Q: The target is 5-hydroxyisourate hydrolase from Chalcidoidea, with this sequence: MKLCHGLLLALATLALCDRVKGQSNRFDISIHVIDTGKGSGANEAPVKLYKSKSNDDWLLVSQGKTGASGRLTDFTSSTLKFTKGIYKFTVGAKDYYSAAGQETLFPVIDIIFNIDDTNQHYHIPLLLNAYGYSTYRGS

The starting minibinder is: QSAREQIKAFARVVEAGDGLTKHDFRVMPEIAARQFQPEKLSPAARREFDKLIRLLRRREAEQ

The two are predicted to dock like this:
């Protein structure tokens, strides 16, 4: 009783404290996944943002799914800060197309880009088709 | 599924313009040309492609 009760209470307190503090470092980075085959934003496309730690070693910043317009803009981390370096988006193209019963060439699409000025916003459109894509820096 | 229908779908993205800027409309003609290869299109699809390019130029000018 005492040990189990105290452990459960401590865990609940830690979870509540984390929720109350809610502080997160914002990354000035966004993506817009556009389904050019369908003619709309790619709704509910899975996206992960990573920051390179070293050669071939990636730290997850955060992840989510695009909204109805195909946008995802709220990348934050409680442990990582928005610093200069190499970043990667991993877009779950297969998961996106599978939800619509469609085949695709791409299990994932990785977009690697460099940030050398953290006072700018970095927006990355992805023009997506099942068997091809294009990406560029947007504004 | 046809090239003509895919070009129309691309045009719908451009017409909606959801958060698209002058820069997007400036870049998209080259992307569309690589995607659709207009020299290989049927006459009907080529007309739709040319309409898409004119739309992109117009949207760029409007920004």

A: Every structure and every judgement of binding here is computed rather than measured.

Q: Does isoleucine in place of binder Leu20 make the predicted association less stable?

A: Yes, it becomes less stable, so the starting design remains the incumbent. Leu20, in a loop, brushes target His32, Ile34 and Arg71, whereas isoleucine brushes only Arg71. Branching nearer the backbone may cost it the reach.

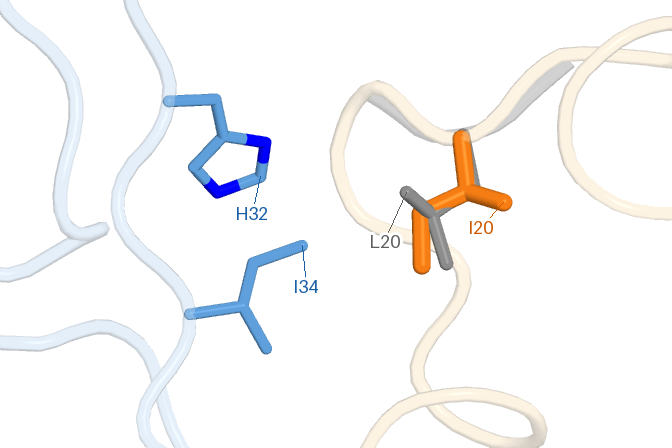
Isoleucine in place of binder Leu20 near target His32 and Ile34, with the old side chain gray, the new one orange and target residues blue. Each close-up shows one of several predicted models, with close polar atoms joined by dashes; the text counts only contacts that most of the models share.

Q: What would you expect leucine in place of binder Lys40, with glutamate in place of Asp50, to do to binding strength?

A: Probably nothing, and the incumbent stays. Neither position, in a loop and the third helix respectively, holds a steady contact with the target before or after.

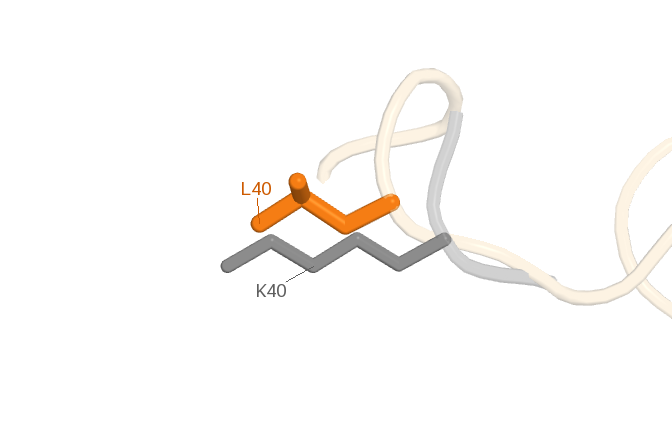
Leucine in place of binder Lys40, with no target residue close enough to draw.

Q: Is the variant with serine in place of binder Asp24 predicted to bind better than the incumbent?

A: No, far worse, and it is dropped. From the second helix, Asp24 hydrogen-bonds to target Tyr136, while the serine variant has no reliable bound structure. The bond may depend on aspartate's particular length and charge.

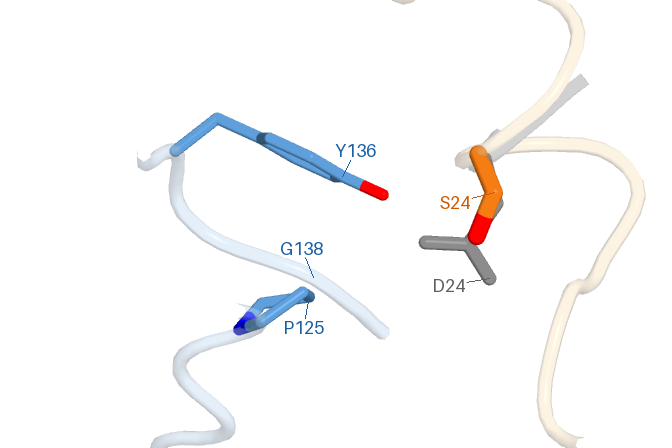
Serine in place of binder Asp24, with target Pro125, Tyr136 and Gly138.

Q: Does alanine in place of binder Gly19 destabilize the modelled complex?

A: Yes, so glycine stays. The backbone of this loop residue hydrogen-bonds to target Arg71, which alanine merely grazes. Glycine allows backbone angles that other residues resist, and the loop may need them to make that bond.

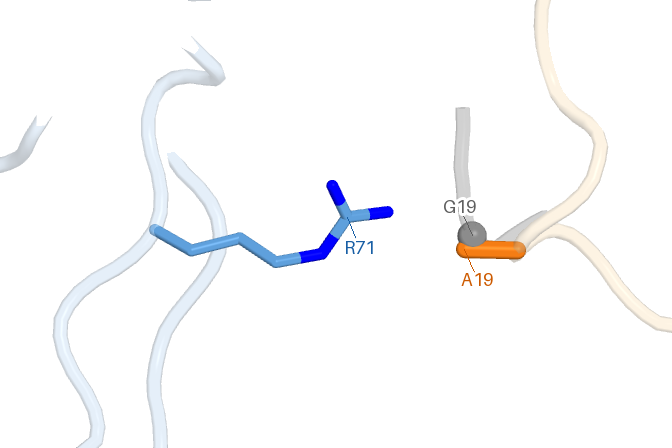
Alanine in place of binder Gly19, with target Arg71.

Q: What would you expect from phenylalanine in place of binder Gln35?

A: Probably weaker binding, so it is not kept. Gln35, in the second helix, lightly touches target Thr36 and Asn129. Phenylalanine lies against target Thr36, Leu127, Tyr133 and Ser134, so the added contact brings no gain and does not explain the decline.

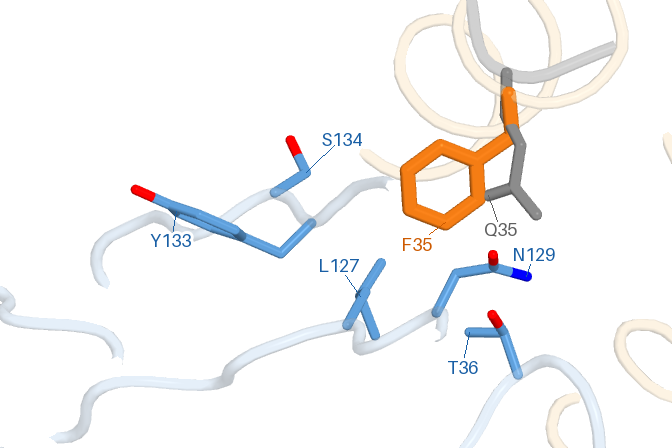
Phenylalanine in place of binder Gln35, with target Thr36, Leu127, Asn129, Tyr133 and Ser134.

Q: Is the variant with tryptophan in place of binder Phe10 a better predicted binder?

A: Yes, and it becomes the incumbent. Both rings reach from the first helix to target Thr36 and Leu127, and the larger indole plausibly covers that patch more fully. Elsewhere, binder Arg12 settles against target Gly39, while the backbone of binder Asp18 loses its hydrogen bond to target Arg71.

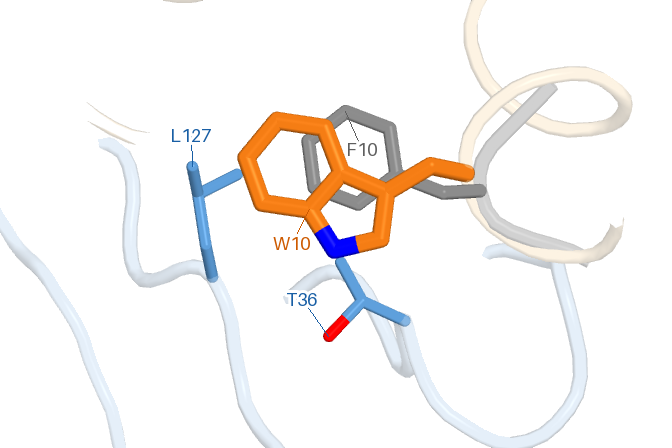
Tryptophan in place of binder Phe10, with target Thr36 and Leu127.

Q: Does proline in place of binder Glu30 make the computed association less stable?

A: Yes, much less, and the incumbent stands. Glu30 has no steady target contact, yet the variant cannot be placed with confidence. Proline lacks a backbone amide hydrogen and probably distorts the second helix, which carries binder Val27 and Ile31 to target Tyr136.

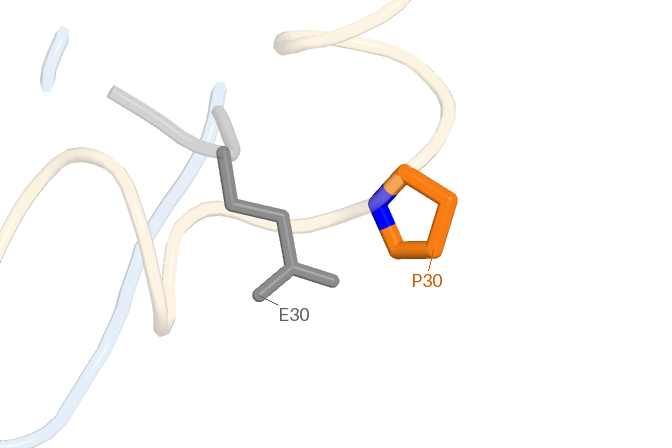
Proline in place of binder Glu30, laid onto the earlier design's pose, with no target residue close enough to draw.

Q: What should leucine in place of binder Val13, with methionine in place of Leu20, do to predicted binding?

A: Probably weaken it, so neither is kept. Like valine, leucine in the first helix rests on target Ile34 and Gly39. Methionine grazes target Ile34 and Arg71 instead of His32 and Ile34. Binder Asp18 regains its backbone bond to target Arg71, but binder Arg12 leaves target Gly39. The two mutations' effects cannot be separated.

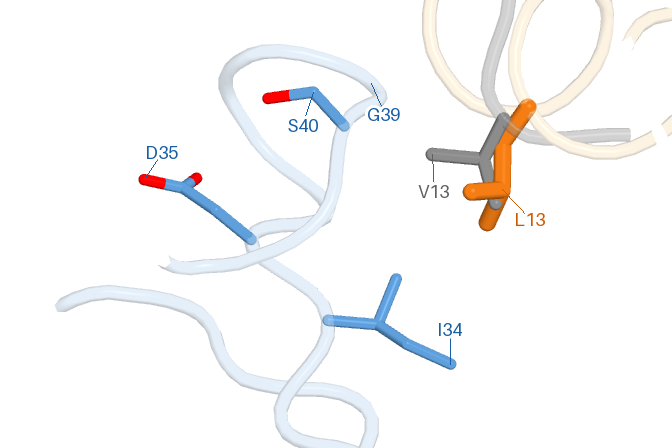
Leucine in place of binder Val13, with target Ile34, Asp35, Gly39 and Ser40.

Q: Is the variant with arginine in place of binder Val13 and glutamate in place of Asp24 expected to beat the incumbent?

A: No, it is far poorer and is discarded, with no trustworthy bound structure. Arginine puts a long, charged chain where valine meets target Ile34 and Gly39, and glutamate lengthens the side chain that bonds to target Tyr136. Either could be responsible.

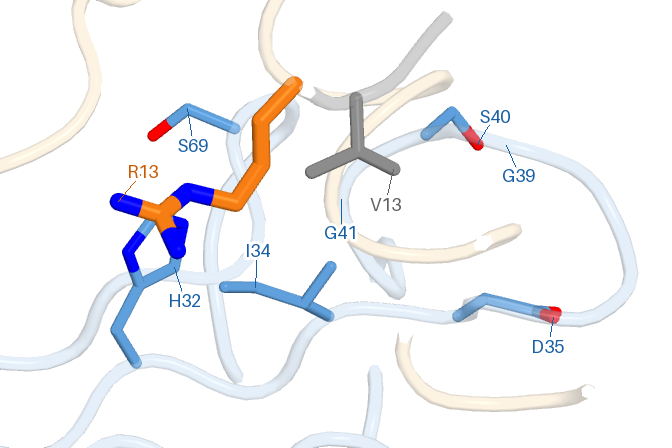
Arginine in place of binder Val13, laid onto the earlier design's pose, with target His32, Ile34, Asp35, Gly39, Ser40, Gly41 and Ser69.

Q: Does glutamate in place of binder Lys8 make the predicted association less stable?

A: No, it becomes more stable, and this mutation joins Trp10 in the incumbent. Neither residue at this first-helix position steadily touches the target, so contacts offer no explanation. The reversed charge might favor the helix or improve longer-range electrostatics.

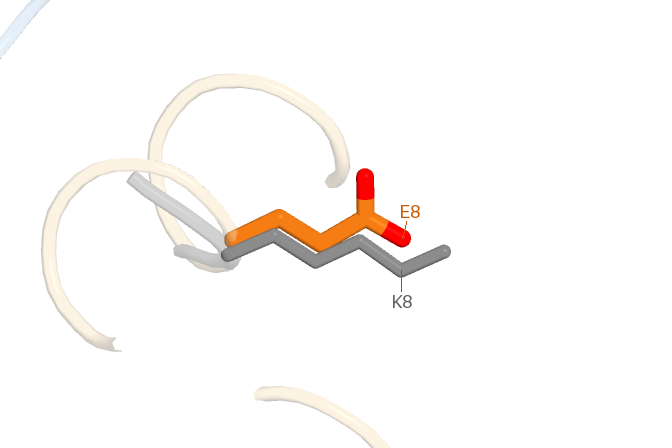
Glutamate in place of binder Lys8, with no target residue close enough to draw.

Q: What would you expect tyrosine in place of binder Gln35 to do?

A: Probably weaken binding greatly, so glutamine stays. It only skims target Asn129, whereas tyrosine presses on target Gly132 and Tyr133. Meanwhile binder Arg12 loses target Gly39, and binder Ile31 loses target Leu127. As with phenylalanine, a bulky ring here may unsettle the fit.

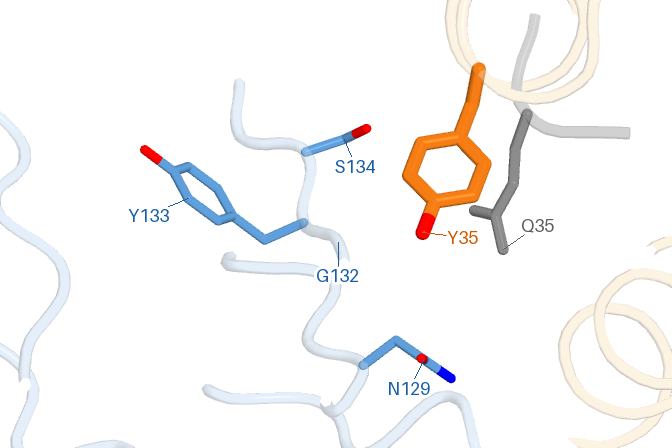
Tyrosine in place of binder Gln35, with target Asn129, Gly132, Tyr133 and Ser134.

Q: Is the variant with valine in place of binder Ala9 and proline in place of Asp18 a better predicted binder?

A: No, it is much poorer, lacks a dependable pose and is set aside. Ala9, in the first helix, sits against target Gly37, and Asp18, in a loop, brushes target His32 and Ser69. Valine could crowd its site, proline could reshape the loop, or both.

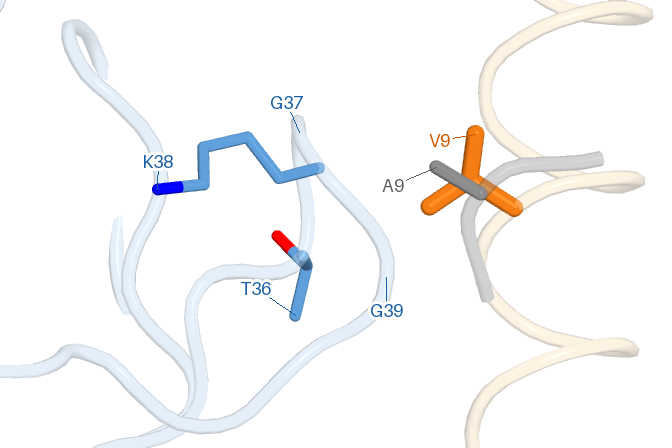
Valine in place of binder Ala9, with target Thr36, Gly37, Lys38 and Gly39.

Q: Does leucine in place of binder Lys40, on its own, destabilize the modelled complex?

A: Yes, so lysine is retained. Neither side chain steadily meets the target, but the backbone bond from binder Gly19 to target Arg71 disappears. Any effect is presumably indirect.

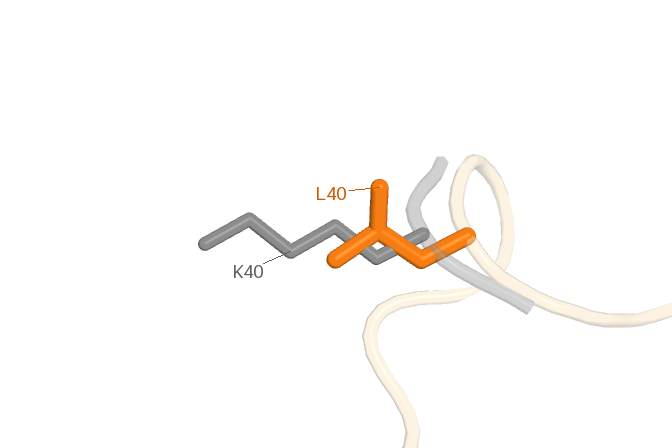
Leucine in place of binder Lys40, with no target residue near enough to show.

Q: What would you expect arginine in place of binder Gln37 to do to binding?

A: Probably nothing, and the incumbent is unchanged. This loop position has no lasting target contact either way. Binder Gly19 again loses its bond to target Arg71, so that loss need not lower the prediction.

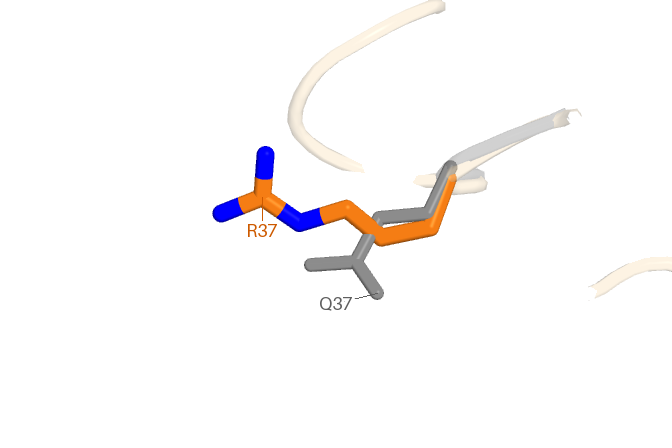
Arginine in place of binder Gln37, with no target residue close enough to draw.

Q: Is the variant with methionine in place of binder Ile31 predicted to be the better binder?

A: No, it is far poorer, so isoleucine stays. Ile31, in the second helix, nestles against target Leu127 and Tyr136. Methionine keeps both and adds target Ser134, so the contacts do not account for the drop. The site may prefer a stiffer, branched side chain.

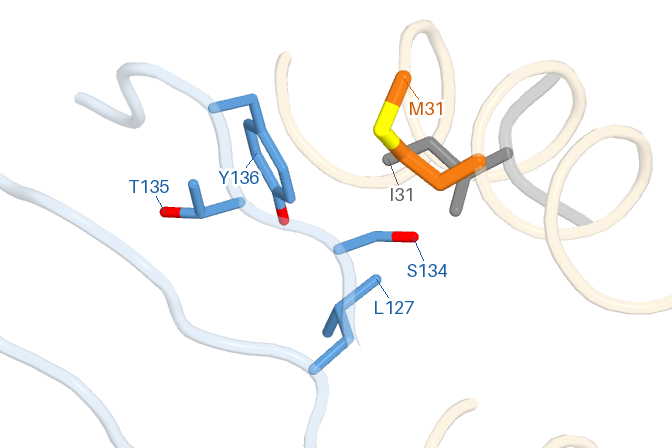
Methionine in place of binder Ile31, with target Leu127, Ser134, Thr135 and Tyr136.

Q: Does glycine in place of binder Ala9, with valine in place of Pro29, make the computed association less stable?

A: No, it becomes more stable, and both enter the incumbent. Where alanine rests on target Gly37, glycine skims target Thr36, Gly37 and Gly39. Position 29, in the second helix, makes no steady contact either way. Hydrogen bonds appear from binder Gln1 to target Asn129, from binder Arg12 to the backbone of target Gly37, and from binder Asp18's backbone to target Arg71. Glycine may allow a closer approach, or valine may relax its helix, but neither can be credited alone.

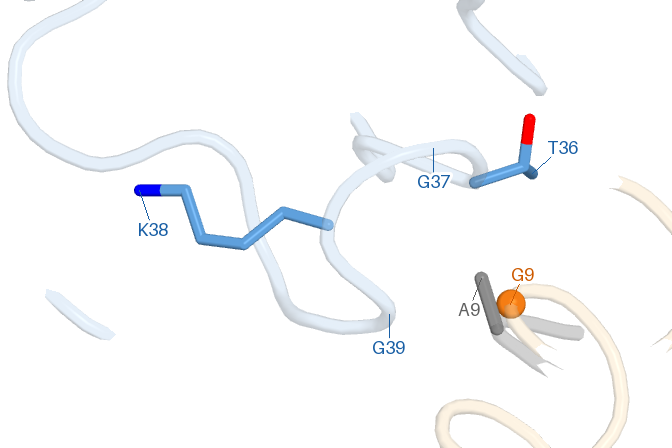
Glycine in place of binder Ala9, with target Thr36, Gly37, Lys38 and Gly39.

Q: On this incumbent, what would you expect from leucine in place of binder Lys40?

A: Probably weaker binding, so it is dropped. The position still has no steady target contact, and binder Gly19 again loses its bond to target Arg71. The Arg37 variant loses that bond without penalty, so the cause remains unclear.

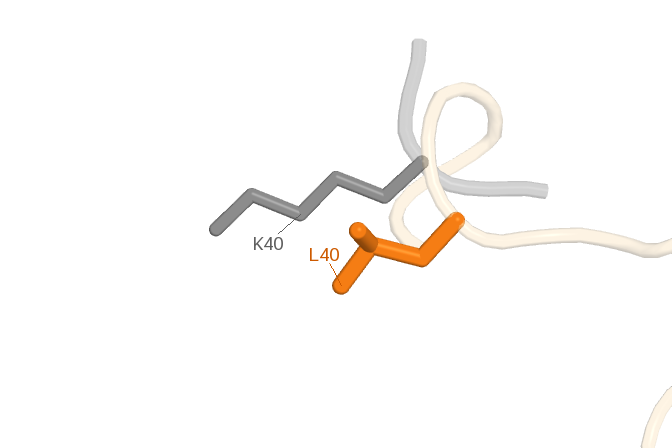
Leucine in place of binder Lys40, with no target residue within drawing range.

Q: Is the variant with lysine in place of binder Arg12 and threonine in place of Val13 a better predicted binder?

A: No, it is poorer, and the incumbent holds. Lysine still lies on target Gly39 but lacks arginine's hydrogen bonds to the backbone of target Gly37 and Lys38. Threonine keeps valine's contacts with target Ile34 and Gly39 while bringing a hydroxyl to a nonpolar spot. Either change could contribute.

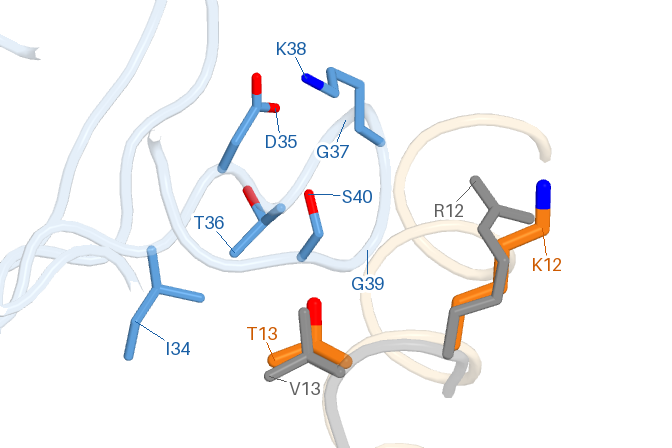
Threonine in place of binder Val13 and lysine in place of Arg12, with target Ile34, Asp35, Thr36, Gly37, Lys38, Gly39 and Ser40.

Q: Which design is best overall?

A: The one carrying Glu8, Gly9, Trp10 and Val29, which has a confidently modelled interface and is predicted to bind far better than the start: QSAREQIEGWARVVEAGDGLTKHDFRVMVEIAARQFQPEKLSPAARREFDKLIRLLRRREAEQ

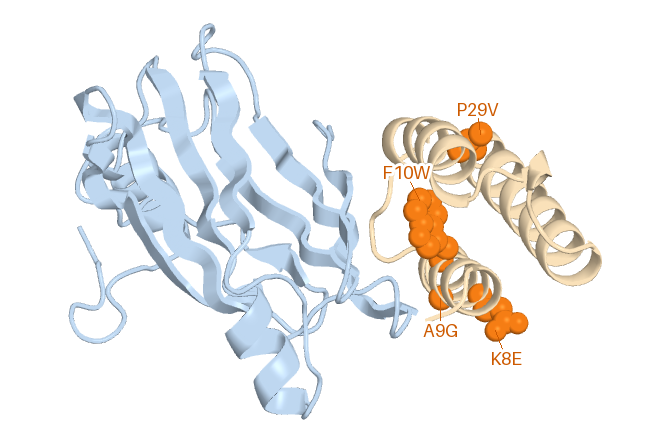
The whole final complex, with the target pale blue, the binder pale orange and the side chains that differ from the start as orange spheres.

Q: What does this target want from a binder?

A: The predictions favor well-fitted nonpolar side chains: tryptophan at binder position 10 on target Thr36 and Leu127, valine at 13 on target Ile34 and Gly39, and isoleucine at 31 on target Leu127, Ser134 and Tyr136. Binder Val27 also rests on target Tyr136, though it is never varied.

Among polar contacts, they favor binder Asp24 bonding to target Tyr136, and probably binder Arg12 bonding to the backbone of target Gly37 and Lys38. Binder Thr21 and His23, also untested, bond to target Ser139 and the backbone of Arg137. The binder loop facing target Arg71 does best with Gly19 and Leu20. Glutamate is favored at binder position 8, as is the pairing of Gly9 with Val29.

The predictions argue against aromatic rings at binder position 35, methionine at 31, serine at 24, proline at 30 and leucine alone at 40. Touching more of this target does not by itself improve predicted binding.